Side-chain swaps in a minibinder against a Mutator family transposase

The target is a Mutator family transposase from Eubacteriales, possibly a single domain of it: MQGLYARGMSVDDIKSEIDELYGIDISPSMISKITDKVMDTAAAWQNRSLDEIYPIVYMDAIHFKVREEHRIVSKAAYICMALDVKGRKDILGIWIGGAEGAKYWLSVCNDLKNRGVKDILIACMNGLKGLPQAIKAVFPEVNIQNCIIHQIRNSMKYIPSKNIKAFMKDLKNVYKAVNETMAVQALEVLETTWGDKYPVAVQLWKNNWEIYPLILIFHQK

The starting binder has 65 residues: DLEEEELEIEVTLLAQVLQKRYDLADDEQRKKIRKLIEKYAAEFKSARKPYAAFNKLYKEAVENN

Predicted structure:
């Protein structure tokens, strides 16, 4: 059955989401092989040994619907991507599951451990219920962060290419501000300059203020 | 451009977390953390200027100890 491609999210959609969120280009054929579990090569890749230490791991779930027998079923593609000790980005794994929450994320974290991972310095995620508890259970020294990069990329979806450079210049003043006062002032400038043209992009930063400036993350205990 | 900005954010976060672990670590753990800092310095050498937070950590942990 070729149902995943027709009913919820195509391999190209998954590829695009990975590229948009993490800046990693994975072949559509490899994604298809992993999601369908049809080849020994994909299984060997998915089960390969990993490094003992990852500086940053990005964790996300992409939800989609598929037809199974006579009903529509919700599923998720669980994705772990990493920045390794050599500064290279790599996909650690893609898992397809129907379960939500801490139990499934715990199995993902245990898979990383079984493949050799002993420590993750930073785990980046946004709003994934159950994941913080699951990852701390397996990697107790992990520092959990909201994913500023994911938020930046989400903002860019609403900005035409001709304005991306100018918008990014103003956005940098928000998340790189040296203190909260300057961050608030930069957000006000962002809204004044771009709020009429791109209200959704600006509202993303206003709605989740406590998440985004690097200085605010650093100064939280 | 966007890829370069993302790397700068990643290295800044990494420096902050490594600084926190280093500050809290005993001498044996600091030794392990120094090795990680040296390994990352080797990988980021050509772009040291954009990575000010990492360079501060490197100076404190590696050059001054």
């Amino acid at each position: 059955m070729q149902g995943l491609y027709a009913r919820g999210m195509s391999v190209d959609d998954i590829k695009s989401e990975i590229d948009e969120l993490y800046g990693i280009d994975i072949s559509p054929s490899m994604i298809s092989k992993i999601t369908d579990k049809v080849m020994d090569t994909a299984a060997a890749w998915q089960n390969r040994s990993l490094d003992e230490i990852y500086p940053i791991v990005y964790m996300d779930a992409i939800h989609f619907k598929v037809r199974e027998e006579h009903r529509i079923v919700s599923k998720a593609a669980y994705i772990c991507m990493a920045l390794d000790v050599k500064g290279r980005k790599d996909i650690l794994g893609i898992w397809i599951g129907g379960a939500e929450g801490a139990k499934y994320w715990l199995s993902v974290c245990n898979d990383l451990k079984n493949r050799g991972v002993k420590d993750i310095l930073i785990a980046c995620m946004n709003g994934l219920k159950g994941l913080p508890q699951a990852i701390k259970a397996v990697f107790p020294e992990v520092n959990i962060q909201n994913c500023i990069i994911h938020q930046i990329r989400n903002s860019m979806k609403y900005i035409p290419s001709k304005n991306i450079k100018a918008f990014m210049k103003d956005l940098k003043n928000v998340y790189k501000a040296v203190n909260e006062t300057m961050a608030v002032q930069a957000l006000e400038v962002l809204e004044t300059t771009w709020g009429d043209k791109y209200p959704v992009a600006v509202q993303l930063w206003k709605n989740n203020w406590e998440i985004y400036p690097l200085i605010l993350i650093f100064h939280q205990k | 451009d966007l890829e370069e900005e993302e790397l700068e954010i990643e290295v800044t976060l990494l420096a902050q977390v490594l600084q926190k672990r280093y500050d809290l670590a005993d001498d044996e753990q600091r030794k392990k953390i120094r090795k990680l800092i040296e390994k990352y310095a080797a990988e980021f050498k050509s772009a040291r200027k954009p990575y000010a937070a990492f360079n501060k950590l490197y100076k404190e942990a590696v050059e001054n100890n």

All structures, and all judgments of whether a swap strengthens, weakens or preserves binding, are computed rather than measured.

The first candidate carries Arg21→Thr. Arg21, in the binder's first helix, forms salt bridges with target Asp119 and Glu141, hydrogen-bonds to the Glu141 backbone and rests against Leu121 and Glu141. With this swap, the binder is predicted to hold the target far less tightly, and the starting design remains the running best. The candidate cannot be placed reliably on the target. Threonine is short and neutral, so it presumably cannot engage these acidic loop residues.

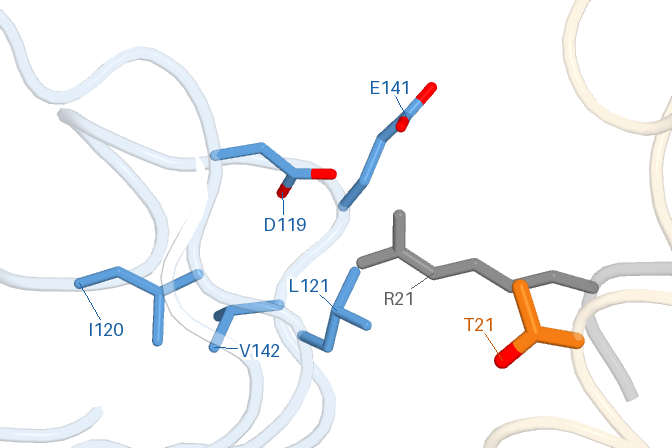
Arg21→Thr is laid onto the earlier pose near target Asp119, Leu121 and Glu141, with the old side chain gray, the new one orange and target residues blue. Each close-up shows one of several predicted models, with close polar atoms joined by dashes; the text counts only contacts that most of the models share.

The next candidate combines Val17→His/Arg21→Met. Binder Val17 lies one helical turn from Arg21 and contacts target Ile122 and Asn143, both in strands. Under these swaps, modelled binding is far worse, and neither is kept. No dependable bound arrangement emerges. Loss of the arginine's charge and a poor fit of histidine could both contribute, but this candidate does not separate them.

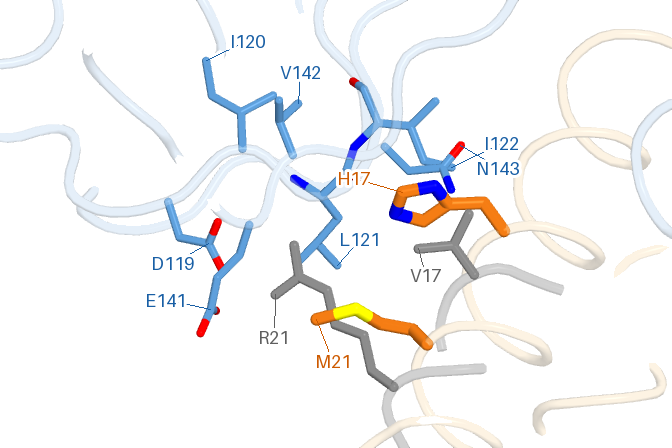
Val17→His/Arg21→Met is laid onto the earlier pose beside target Asp119, Ile122, Glu141 and Asn143.

Val17→Ser changes only the valine that meets target Ile122 and Asn143. The swap leaves a weaker predicted binder and is set aside. The bound position is again uncertain, so new contacts cannot be assigned. A small polar side chain probably covers Ile122 less well than the branched hydrocarbon of valine.

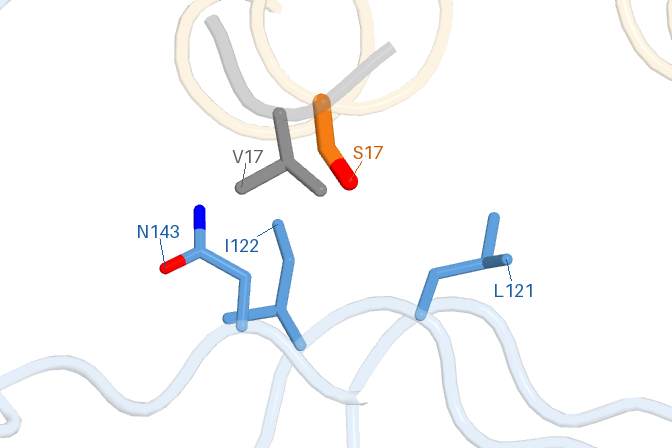
Val17→Ser is shown with target Leu121, Ile122 and Asn143.

Glu6→Ile replaces a first-helix glutamate that lies against target Ile149 and forms a salt bridge with Arg153. In its presence, predicted binding is enhanced, and this candidate becomes the running best. Ile6 touches both Ile149 and Arg153. Binder Glu3 gains salt bridges to target Lys89 and Arg153, although some packing is lost elsewhere, including that of binder Leu13 on target Leu214. Isoleucine likely suits the nonpolar Ile149 better, while Glu3 takes over the charge pairing.

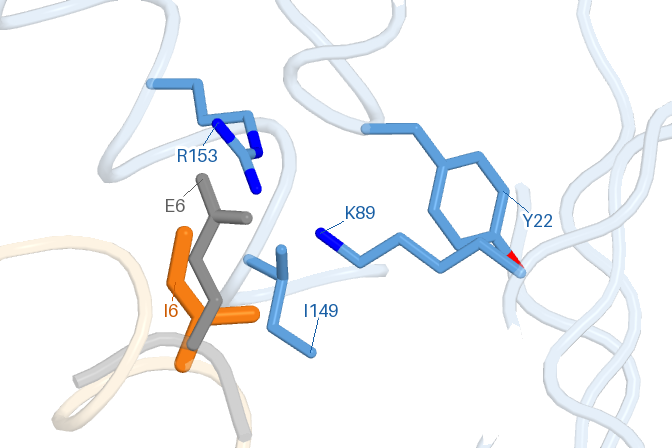
Glu6→Ile is shown with target Tyr22, Lys89, Ile149 and Arg153.

Ile6→Arg alters the same position, exchanging the isoleucine beside target Ile149 and Arg153. The prediction flags this candidate as probably looser than the running best, so Ile6 stays. Arg6 contacts target Tyr22 and Ile149 and hydrogen-bonds to the backbone of target Leu21, but it also brings positive charge close to Lys89 and Arg153. Repulsion plausibly outweighs the added hydrogen bond.

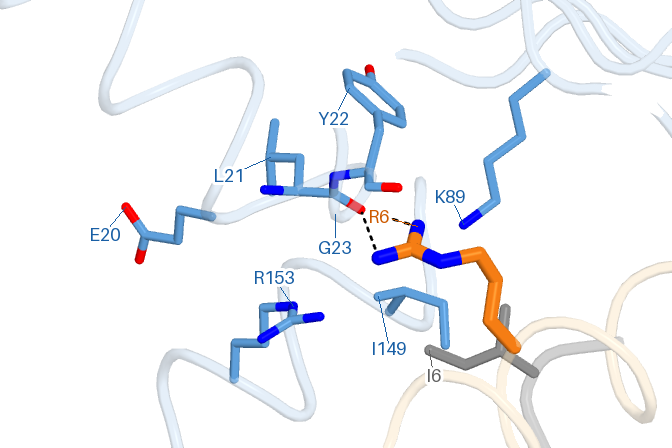
Ile6→Arg is shown with target Leu21, Tyr22, Lys89, Ile149 and Arg153.

The binder is next changed by Arg21→Met alone, at the residue paired with target Asp119 and Glu141. What follows is a large impairment in computed binding, and the swap is dropped. The modelling yields no trustworthy placement. Methionine is long and flexible but uncharged, which suggests that reach alone is insufficient here.

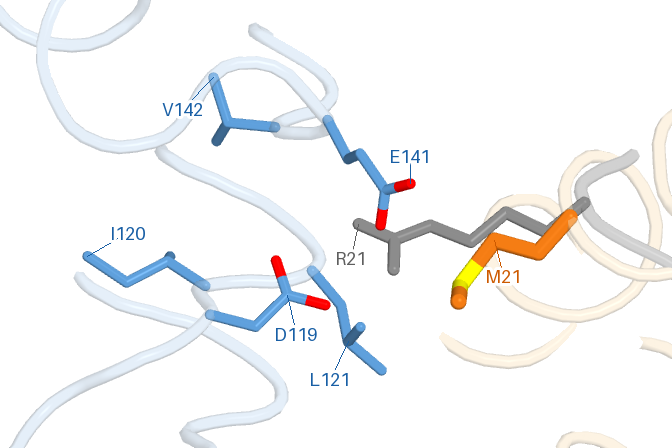
Arg21→Met is laid onto the earlier pose near target Asp119, Leu121 and Glu141.

Arg21→Tyr puts an aromatic ring with a hydroxyl in place of the same salt-bridging arginine. With tyrosine, the binder is expected to bind much less tightly, and the running best is unchanged. Its position on the target is unresolved. A hydroxyl can donate a hydrogen bond, but apparently cannot stand in for a positive charge near the target's carboxylates.

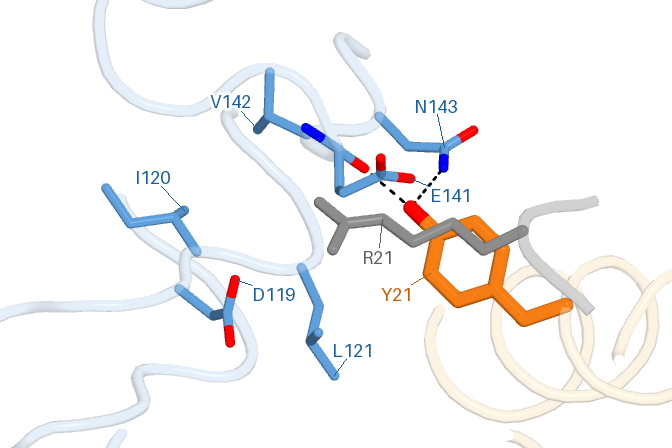
Arg21→Tyr is shown with target Asp119, Leu121, Glu141 and Asn143.

Arg21→Trp introduces a larger ring where arginine meets target Asp119, Leu121 and Glu141. Under this swap, predicted binding is far worse, and Arg21 is retained. There is no reliable complex to inspect. Threonine, methionine, tyrosine and tryptophan differ widely in shape, so their shared lack of a charged, hydrogen-bonding guanidinium group is the simplest explanation.

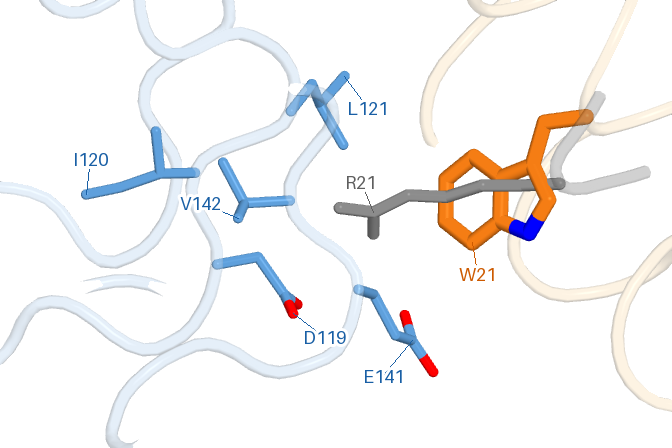
Arg21→Trp is shown with target Asp119, Leu121 and Glu141.

Glu8→Gln neutralizes a first-helix residue that forms a salt bridge with target Lys176. The swap leaves an about equally good binder in the prediction and is not carried forward. Gln8 only grazes target Lys176 and Phe218. This salt bridge seems to add little, as is common for ion pairs that compete with water.

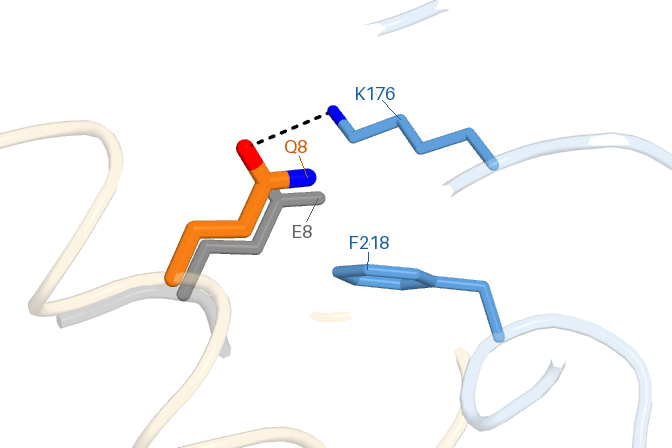
Glu8→Gln is shown with target Lys176 and Phe218.

Glu3→Phe/Leu13→Gln changes two first-helix residues: Glu3 pairs with target Lys89 and Arg153, and Leu13 rests on target Ile217. In the presence of both swaps, modelled binding is greatly diminished, and neither is adopted. Phe3 settles among target Tyr22, Tyr58, Met81, Lys89 and Ile149, while Gln13 makes only glancing contact with target Ile122, Gln145, Leu214 and Ile215. The binder shifts, its Glu5 losing packing against target Met168 and Lys172 and its Glu8 losing the bridge to Lys176. The missing charge, the added ring or the polar replacement for leucine could each be responsible.

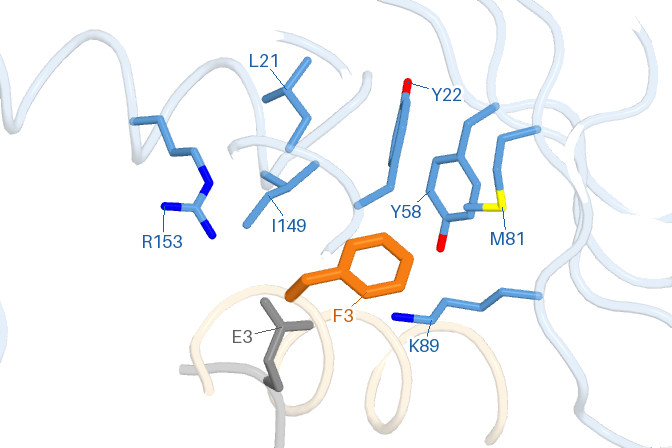
Glu3→Phe is shown with target Tyr22, Tyr58, Met81, Lys89, Ile149 and Arg153.

Lys39→Tyr falls in the binder's second helix, where lysine leans on target Val85. This candidate is flagged computationally as probably looser than the running best and is not kept. Tyr39 still contacts Val85, while the salt bridge from binder Glu3 to target Lys89 disappears. The local contacts do not explain the decline.

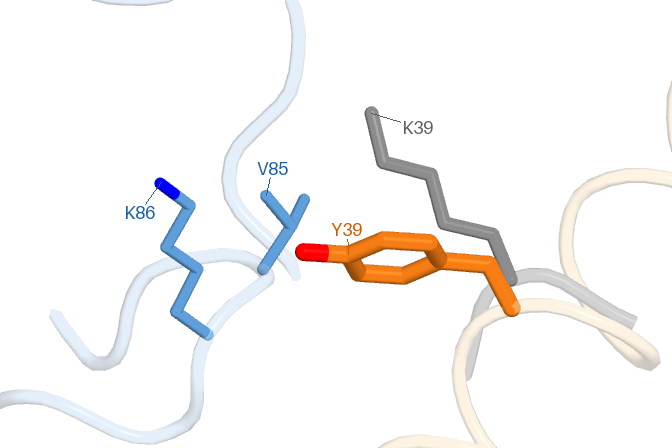
Lys39→Tyr is shown with target Val85 and Lys86.

The binder is then changed by Thr12→Asn, at a first-helix position touching target Ile217 and Phe218. Essentially no net effect on binding is predicted, and Thr12 stays. Asn12 keeps only the Phe218 contact. Elsewhere, binder Leu14 reaches target Ile122 and binder Phe44 parts from target Gly87, so small gains and losses may cancel.

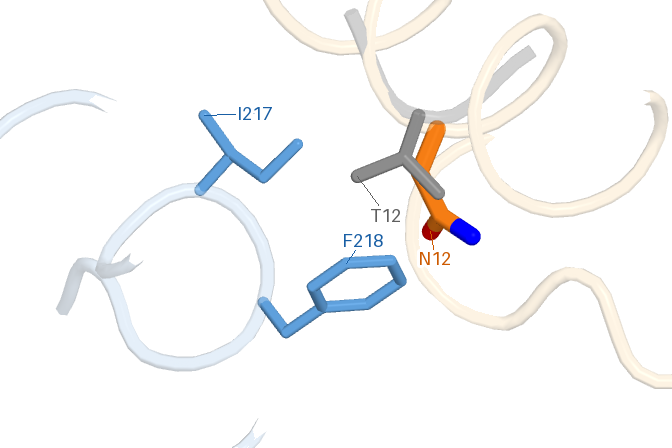
Thr12→Asn is shown with target Ile217 and Phe218.

Leu18→Val shortens a first-helix side chain that sits against target Leu121. The swap leaves the design a weaker binder by computation, so Leu18 is retained. Val18 scarcely reaches Leu121, suggesting that this contact needs leucine's length as well as its nonpolar character.

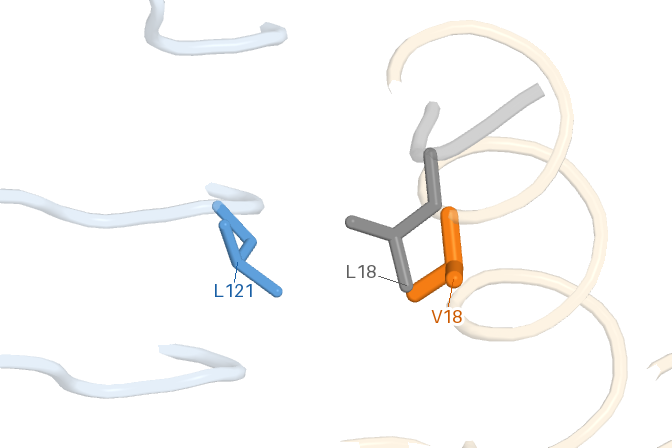
Leu18→Val is shown with target Leu121.

Asp27→Glu/Arg48→Gly alters the binder's second helix and a loop, respectively, at residues with no persistent target contact. Under this pair, predicted binding is better, and the candidate becomes the running best. Neither new residue engages the target steadily. Binder Glu43 gains contact with target Val85, while binder Glu10 and Leu13 lose theirs with target Leu83 and Ile217. These changes do not readily explain the gain. Glutamate favors helices more than aspartate does, and glycine can ease a turn, so the binder's fold may benefit, but neither swap can be credited alone.

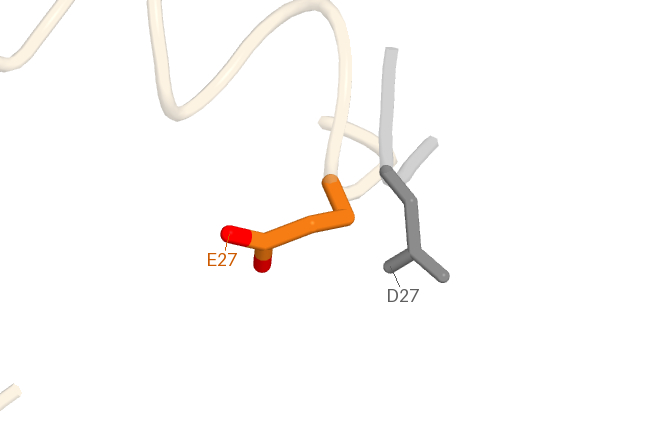
Asp27→Glu is shown with no target residue close enough to be drawn.

Asp1→Asn removes a negative charge at the binder's amino terminus, which has no lasting contact with the target. The swap leaves a stronger predicted binder and is carried forward. Asn1 likewise makes no steady contact, but binder Val11 now meets target Val85 and binder Leu13 returns to target Ile217. The effect is presumably indirect, and its cause is unclear.

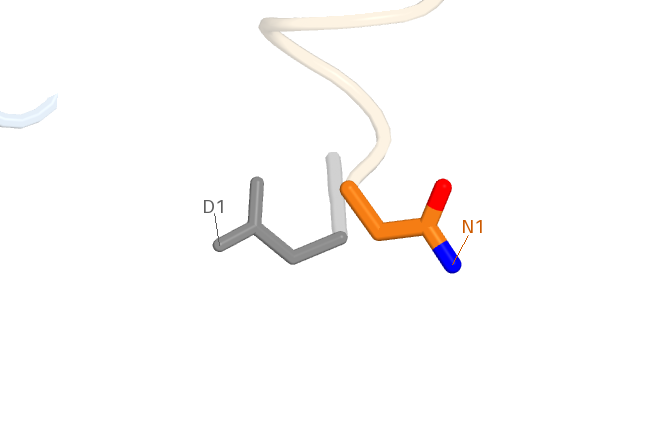
Asp1→Asn is shown with no target residue within drawing distance.

The best design overall carries Asp1→Asn/Glu6→Ile/Asp27→Glu/Arg48→Gly. Its interface is modelled with confidence, and it is predicted to bind far better than the start. Its sequence is: NLEEEILEIEVTLLAQVLQKRYDLADEEQRKKIRKLIEKYAAEFKSAGKPYAAFNKLYKEAVENN

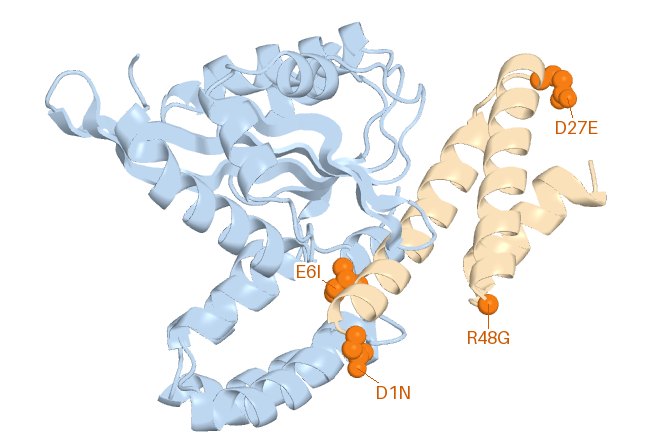
The whole final complex is shown with the target pale blue, the binder pale orange and the side chains that differ from the start as orange spheres.

Against this target, the predictions favor a binder whose first helix carries most of the interface, with arginine at position 21 to pair with target Asp119 and Glu141. They also favor aliphatic side chains along that helix: Ile6 against target Ile148, Ile149, Ile152 and Tyr175, Val17 against Ile122 and Asn143, and Leu18 against Leu121. In the final model, binder Leu13 and Leu14 extend this nonpolar face, binder Glu3 pairs with target Lys89, and second-helix Tyr40, Glu43 and Phe44 cover target Val85, though none of these is varied alone. Binder positions 8 and 12 tolerate glutamine and asparagine, respectively, and Asn1 and the Glu27/Gly48 pair are favored without steady target contact. The predictions weigh against a neutral residue at binder position 21, positive charge at 6, serine at 17, a shorter side chain at 18, tyrosine at 39, and Phe3 combined with Gln13.